Side-chain replacements in a minibinder against a bacterial DinB-like protein

The target is a bacterial DinB-like domain-containing protein, possibly a single domain of a longer chain. Its site is formed mainly by helices, with contributions from neighbouring loops, and the binder is an 87-residue miniprotein. All structures, and all gains, losses and ties in binding, are computed rather than measured.

Target sequence: MQDIPDLLESLRRSPKILSQFVLSIPEAKLDLRRGEGFWTVAEHYSHLADVQPMLTKRIERFMNEDNPEFVPFIPGEDKAESDTPLRMSIESALELFSCNRASQLQLLESADDIAWKKRATHPEYEEYSLYILTRHVLMHDHWHMYRMEELWLTRNTYLTRLE

Starting binder sequence: SSSFFFILVFRLLFDLAYYFYENGLDDDDIDEIIDALADSAYRVDPFRNPEVARVFLRNVLQPMIDAFKEHGKKLTRKELDRRFHRI

Folding the sequences together gives this model.
């Protein structure tokens, strides 16, 4: 956990990275669907923005509760969220993302050693903590940016070697 | 040039994670390679700070290595997507 200052700086950079990247994508490419079951570019950045209030609430719960219990957010499996296309304008998505990231960073920058080590219950982890969540948020930011870039730059489904 | 950045970064990191899994490299080996990559590969925007690049690499590379440790060569593209789309 000695990397927390660098982790927070990386999270602070994400809004500008996302903004510069998404605004560079031609408008005609934003809603192209490569195939059944694939997300569009717009669905990726809309999802990335849409999950931010939930992530802010998770961080708040880590600060305020002794052993919070979390349920995984799984895109497309929650009927309250999965049955309608979530398409945001670029401007709305970027604003929602940046505003929540700023709030998240204020909370995380105020966290002490006890808060960073605080455990929570999450069905997919034997040990779940504010630190693990925070690392996952950074990876999640860039995974969706990677998926967006893959969609508009290449005709391949994935660049992995997995079958 | 920015048009290949995320694809090249994640493809490189995925191939590197597979290499670490196949060769049983430990955390010290991972740290050494991450340091070398951060010091040399991230002169390009947006990662012009080696310390920021190092944190990013560890938060992407380590989960990929963990996925290979958990699933081995049975790790599928679908499982990798599920692992990184959910939060």
């Amino acid at each position: 956990m000695q990397d927390i200052p660098d982790l927070l700086e990386s999270l602070r950079r994400s809004p500008k990275i996302l903004s510069q990247f998404v605004l560079s994508i031609p408008e005609a490419k934003l809603d192209l669907r490569r195939g059944e079951g694939f997300w569009t570019v717009a669905e990726h950045y809309s999802h990335l923005a849409d999950v931010q209030p939930m992530l802010t609430k998770r961080i708040e719960r880590f600060m305020n509760e002794d052993n919070p219990e979390f349920v995984p957010f799984i895109p497309g499996e929650d009927k309250a969220e999965s049955d309608t296309p979530l398409r945001m304008s670029i401007e709305s998505a970027l604003e929602l993302f940046s505003c929540n990231r700023a709030s998240q960073l204020q909370l995380l920058e105020s966290a002490d050693d006890i808060a960073w080590k605080k455990r929570a219950t999450h069905p997919e982890y034997e040990e779940y903590s504010l630190y693990i969540l925070t690392r996952h948020v950074l990876m999640h930011d860039h995974w969706h940016m990677y998926r967006m870039e893959e969609l508009w730059l290449t005709r391949n489904t994935y660049l992995t070697r997995l079958e | 040039s920015s048009s290949f950045f995320f694809i090249l970064v994640f493809r490189l990191l995925f191939d590197l994670a597979y290499y670490f899994y196949e060769n049983g490299l430990d955390d010290d080996d991972i740290d050494e390679i991450i340091d070398a990559l951060a010091d040399s590969a991230y002169r390009v925007d947006p990662f012009r700070n080696p310390e920021v690049a190092r944190v990013f690499l560890r938060n992407v590379l380590q989960p990929m290595i963990d996925a290979f440790k958990e699933h081995g060569k049975k790790l599928t593209r679908k499982e990798l997507d599920r692992r990184f789309h959910r939060i």

The starting binder lays its first, third and fourth helices against the site, around the target's His142, Trp143 and Tyr146. Each candidate is made from, and compared with, the best design so far, called the incumbent. Replacements always refer to the binder.

The Ser3Ala, Ile7Val and Asn59Ala candidate is predicted to bind about as well as the incumbent, which stays. Originally, binder Ser3 and Ile7 rest on the target's Leu153, and binder Asn59 hydrogen-bonds to the target's Arg135. The candidate cannot be placed reliably, so its contacts offer no explanation.

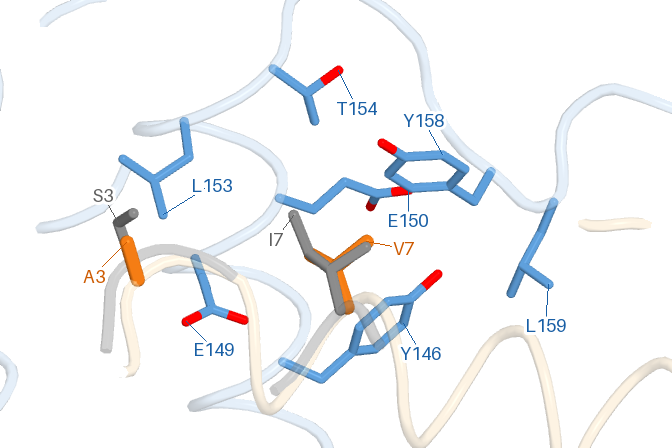
Ile7Val and Ser3Ala near the target's Glu149, Glu150 and Leu153, with old side chains gray, new ones orange and target residues blue. Here and below, any dashes link polar atoms that lie close in one sampled model; the text goes by what most predictions agree on, which may be fewer bonds.

Phe6Leu, Glu51Gln and Phe56Ala may render the binder less potent in the model, and are dropped. In the incumbent, Phe6 lies against the target's Phe21, Met145, Tyr146 and Glu149, Phe56 meets the target's His142, and Glu51 is peripheral. Losing aromatic surface could be costly, but the new pose is too uncertain to confirm this.

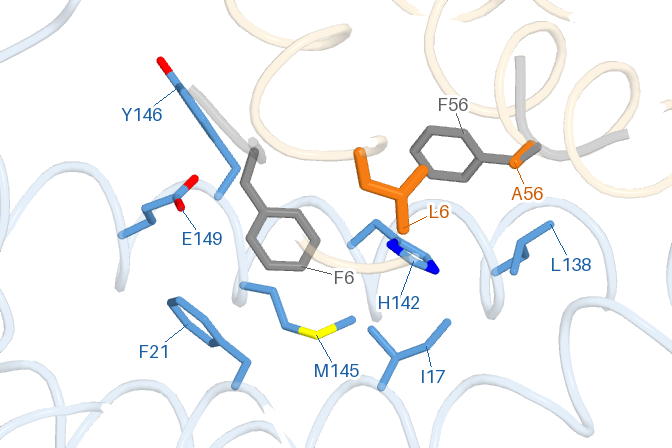
Phe6Leu and Phe56Ala, overlaid on the earlier pose, with the target's Phe21, His142 and Tyr146.

There is reason to expect that Phe5Ile with Leu80Asp weakens binding, and neither is kept. Binder Phe5 bonds to the target's Glu149 through its backbone, while binder Leu80 sits against the target's Trp143 and Leu162. A carboxylate would suit those nonpolar neighbours poorly, although no dependable pose supports this inference.

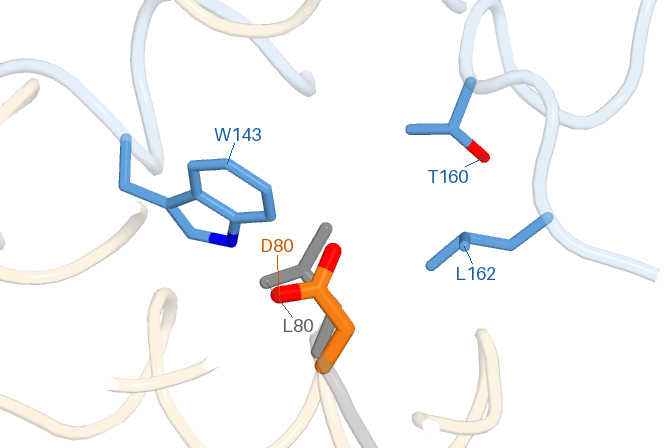
Leu80Asp, overlaid on the earlier pose, with the target's Trp143, Thr160 and Leu162.

Predicted affinity after Phe6Tyr and Asn59Val is greatly improved, and this candidate becomes the incumbent. Binder Tyr6 retains the phenylalanine's packing and adds contact and a hydrogen bond with the target's His142. Binder Val59 gives up the hydrogen bond to the target's Arg135 but extends its packing from Arg135 and Leu138 to Met139. Both changes seem to suit their surroundings, despite backbone hydrogen bonds lost at binder Phe4 and Arg58, and their shares of the gain cannot be separated.

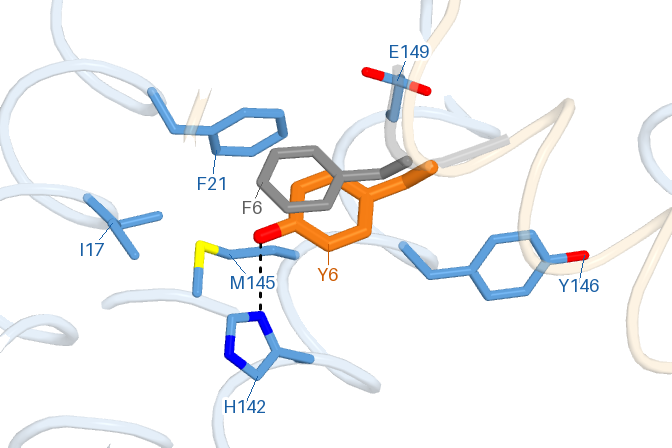
Phe6Tyr with the target's Phe21, His142, Met145 and Tyr146.

The Arg77Phe candidate is expected to bind more tightly than the incumbent and takes its place. On the fourth helix, binder Arg77 forms a salt bridge with the target's Glu150 but lies near the like charge of the target's Arg147. The phenylalanine instead packs against the target's Trp143, Arg147, Leu159, Thr160 and Leu162, and its backbone bonds to that of Leu162. The gain belongs to this one replacement, probably because it relieves repulsion and covers nonpolar surface.

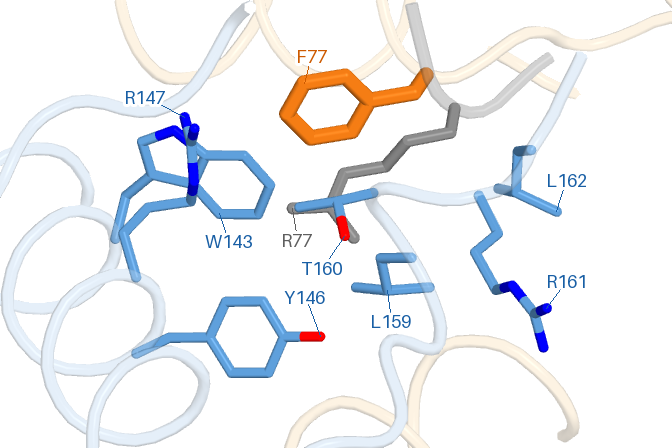
Arg77Phe with the target's Trp143, Arg147, Leu159 and Leu162.

Asn49Gly with Val59Lys may leave the binder far less potent by prediction, so the incumbent stands. Binder position 49 only grazes the target in either form. Binder Lys59 holds none of the valine's contacts with the target's Arg135, Leu138 and Met139, and the whole pose shifts. A positive charge beside that arginine is a plausible cause, though glycine may also loosen its loop.

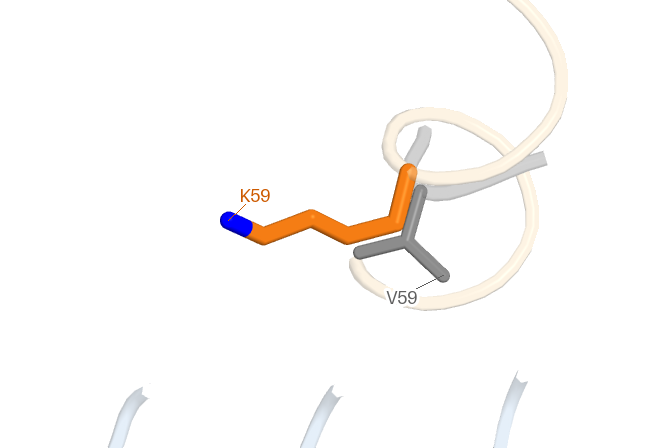
Val59Lys, with the old binder overlaid on the new pose and no target residue close enough to draw.

Modelling gives reason to expect that Ile7Val alone makes binding neither stronger nor weaker, and it is not adopted. Binder Val7 keeps the backbone hydrogen bond to the target's Glu149, still packs against Glu149 and Glu150, and also touches Thr154. The extra carbon of isoleucine appears dispensable.

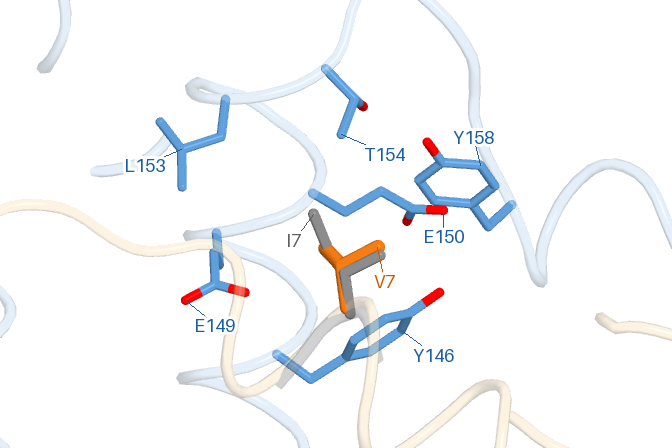
Ile7Val with the target's Glu149, Glu150 and Thr154.

Computed affinity after Phe47Val, Phe77Glu and His85Ile is sharply reduced, and all are discarded. Binder Val47 loses the phenylalanine's contacts with the target's Arg13, Ile17 and His142. Binder Glu77 gains a salt bridge to the target's Arg147 but gives up the ring's packing on Trp143, Leu159 and Leu162. Binder Ile85 touches only the target's His144, without the former hydrogen bond. The new charge pair evidently cannot offset the combined losses.

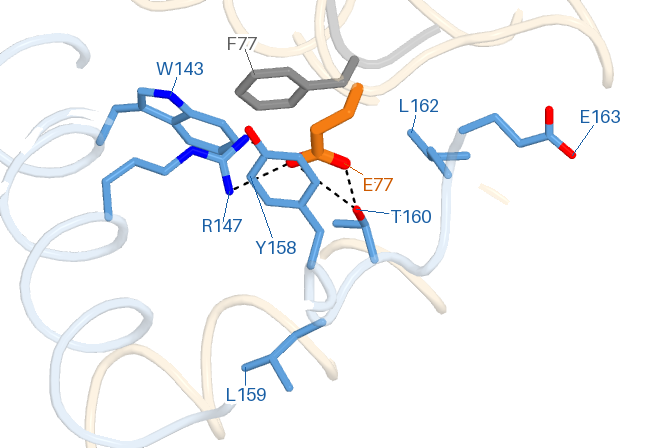
Phe77Glu with the target's Trp143, Arg147, Tyr158 and Thr160.

The Tyr6Trp and Arg11Ala candidate should, by prediction, bind as well as the incumbent, which is retained. Binder Trp6 preserves the tyrosine's contacts, including the hydrogen bond to the target's His142, and also reaches Ile17. Binder Ala11 lets go of the target's Tyr158. Position 6 seems to accept a larger hydrogen-bonding ring, although a gain there could be masking a loss at position 11.

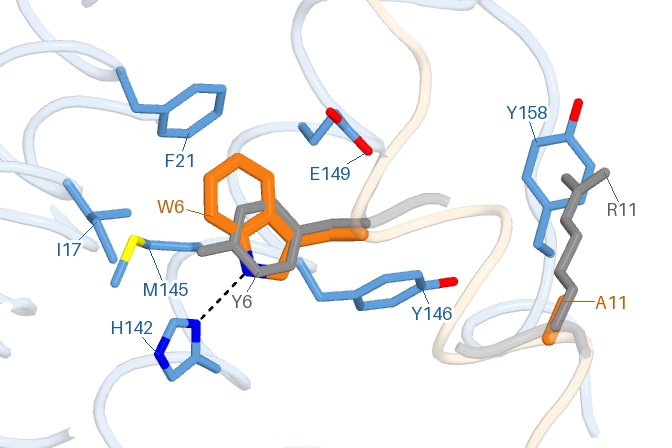
Tyr6Trp and Arg11Ala with the target's Ile17, His142 and Tyr158.

Tyr6Phe with Met64Trp may render the binder much less potent in the model, and the pair is set aside. Phenylalanine lacks the hydroxyl that binder Tyr6 offers the target's His142, while tryptophan adds bulk where binder Met64 only brushes the target's Leu159. Either could matter, and no trustworthy pose emerges to distinguish them.

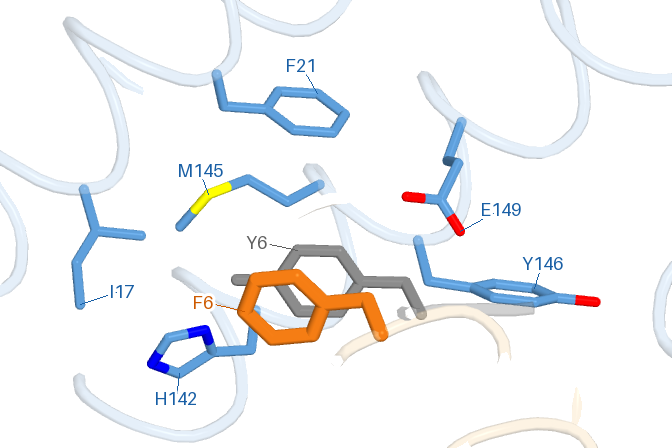
Tyr6Phe, overlaid on the earlier pose, with the target's Phe21, His142 and Tyr146.

There is reason to expect that Asp45Glu, Val52Ile and His85Ser together strengthen binding, and they carry forward in the new incumbent. Binder position 45 has no stable contact before or after. Binder Ile52 keeps the target's Glu9 and exchanges Ser10 and Arg13 for Asp6. Binder Ser85 keeps the target's Pro75, leaves Trp39, His47 and His144, and hydrogen-bonds to Trp143. Nearby, binder Arg82 gains salt bridges to the target's Glu77 and Glu124. The smaller serine may let the fourth helix settle differently, but no replacement can be credited alone.

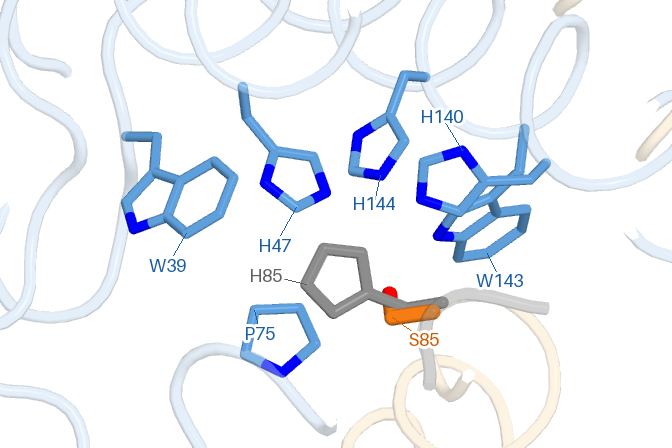
His85Ser with the target's Pro75, Trp143 and His144.

Predicted affinity after Phe4Leu and Phe84Tyr is reduced, and the incumbent is unchanged. Binder Leu4 still meets the target's Leu153, and binder Tyr84 still meets the target's Met139 and Trp143, so the direct contacts do not explain the decline. Elsewhere, binder Phe10 leaves the target's His142 and binder Arg82 loses its salt bridge to the target's Glu77, suggesting a subtle reseating.

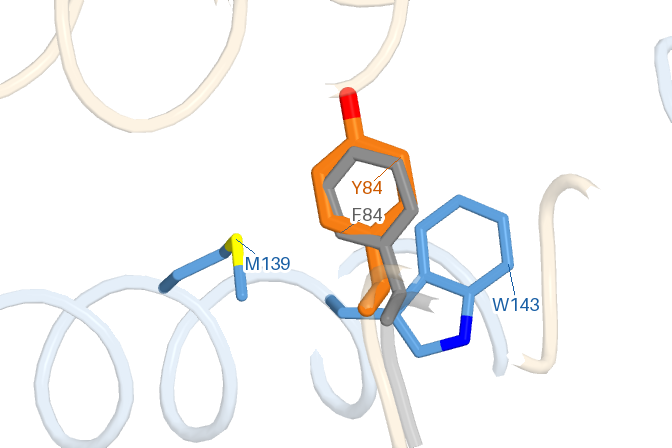
Phe84Tyr with the target's Met139 and Trp143.

The Ser3Pro and Phe84Met candidate is expected to match the incumbent in binding and is not taken forward. Binder position 3 remains at the fringe, near the target's Leu153. Binder Met84 covers the target's Met139 and Trp143 as the phenylalanine does, which suggests that a flexible nonpolar chain can stand in for the ring.

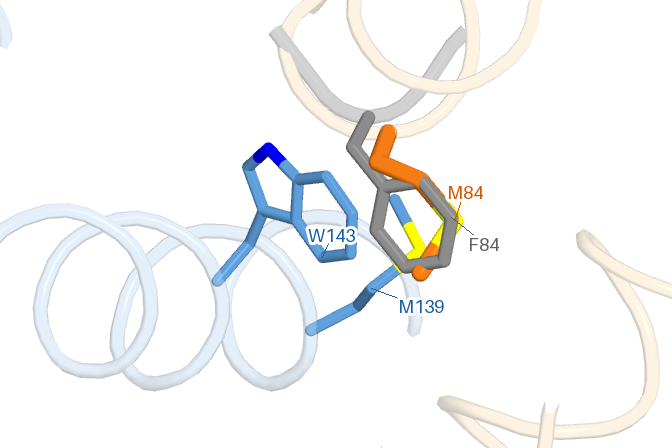
Phe84Met with the target's Met139 and Trp143.

Ile7Leu, Ile52Phe and Phe56Ser may make the binder far less potent by prediction, and none is retained. Binder Leu7 keeps its backbone bond to the target's Glu149 but no longer packs against it. Binder Phe52 leaves the target's Asp6 and Glu9 for Ile17, and binder Ser56 loses the ring's contact with the target's His142. Both candidates that remove Phe56 fare worse in the model, though each carries other changes.

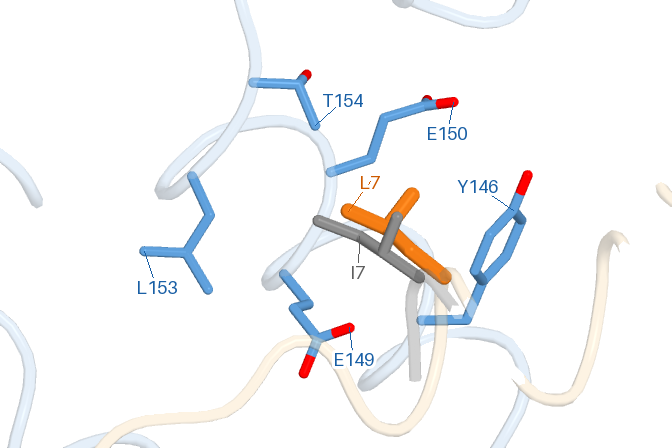
Ile7Leu with the target's Glu149, Glu150 and Thr154.

The model gives reason to expect that Ser1Val with Glu51Val leaves binding about the same, so the incumbent remains. Binder Val1 skims the target's Ser24, where serine has no lasting contact. Binder Val51 still touches the target's Asp6, without the glutamate's like charge. Relieving that repulsion brings no evident benefit, perhaps because water screens it at the interface edge.

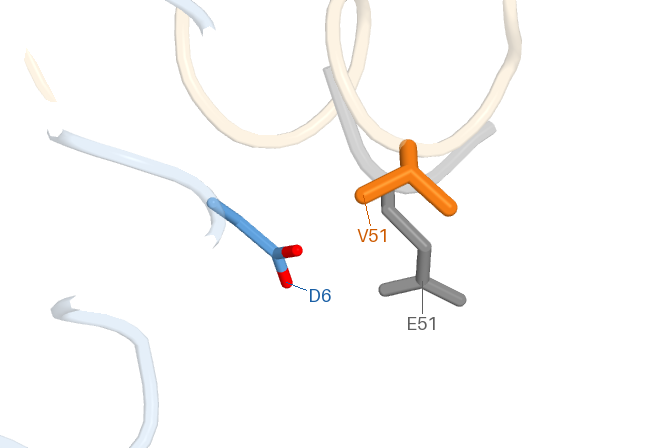
Glu51Val with the target's Asp6.

Computed affinity after Pro63Phe is essentially unchanged, and the proline stays. On the third helix, binder Pro63 touches the target's Met139, whereas the phenylalanine also reaches Arg135 and His136. Meanwhile binder Phe14 loses the target's Leu159 and Leu162, so contact gained in one place may be offset in another.

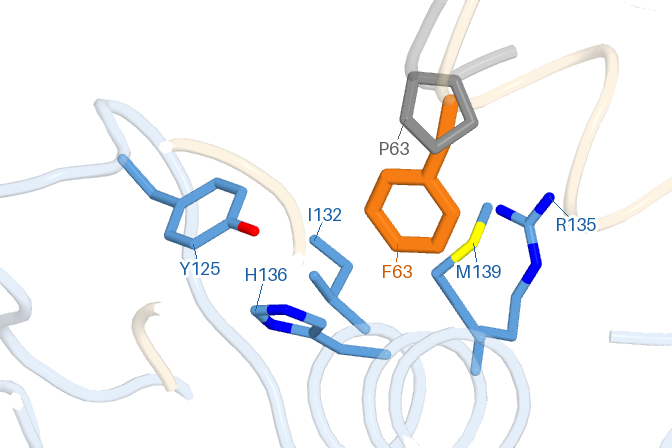
Pro63Phe with the target's Arg135, His136 and Met139.

The Phe4Ile, Phe10Trp and Val59Asp candidate is predicted to bind much less tightly than the incumbent and is dropped. Binder Ile4 trades packing on the target's Leu153 for a backbone bond to Glu149. Binder Trp10 keeps the target's Trp143 and Tyr146 but loses His142. Binder Asp59 forms a salt bridge with the target's Arg135 and abandons Leu138 and Met139. Since candidates with either charge at position 59 decline, lost nonpolar packing is a plausible, though not isolated, cause.

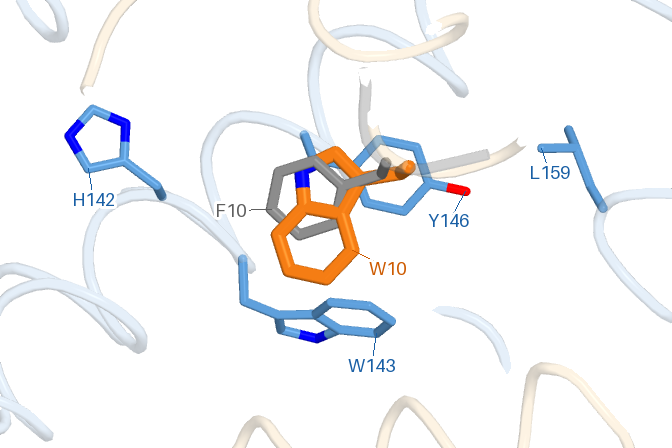
Phe10Trp with the target's His142, Trp143 and Tyr146.

The best design overall carries Phe6Tyr, Asp45Glu, Val52Ile, Asn59Val, Arg77Phe and His85Ser. It is predicted to bind far more tightly than the starting binder, with a confidently modelled interface.

Final binder sequence: SSSFFYILVFRLLFDLAYYFYENGLDDDDIDEIIDALADSAYRVEPFRNPEIARVFLRVVLQPMIDAFKEHGKKLTFKELDRRFSRI

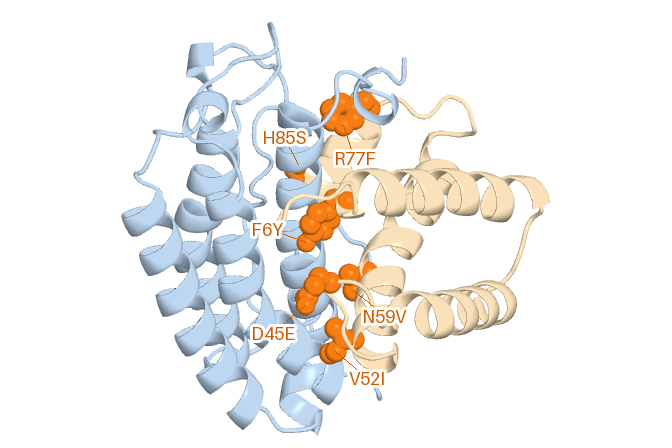
The final complex, with the target pale blue, the binder pale orange and side chains that differ from the start as orange spheres.

For this target, the predictions favor nonpolar cover of the helix running from its Arg135 to Glu150, with a few well-placed polar bonds. The clearest preference is for phenylalanine over arginine at binder position 77, against the target's Trp143, Arg147 and Leu162. Binder position 6 appears to suit an aromatic ring that can hydrogen-bond to the target's His142, either tyrosine or tryptophan. Position 59 appears to suit a small nonpolar residue such as valine, facing the target's Leu138 and Met139. The favored design also keeps binder Phe10, Phe56 and Leu80 around the target's His142 and Trp143, and has serine at position 85 bonding to that tryptophan.

There is predicted latitude for isoleucine or valine at binder position 7, proline or phenylalanine at 63, and phenylalanine or methionine at 84. The predictions disfavor candidates that put charges at binder positions 59, 77 or 80, even where a salt bridge forms, and those that shrink the rings at 6 or 56, although most of this evidence comes from combined replacements.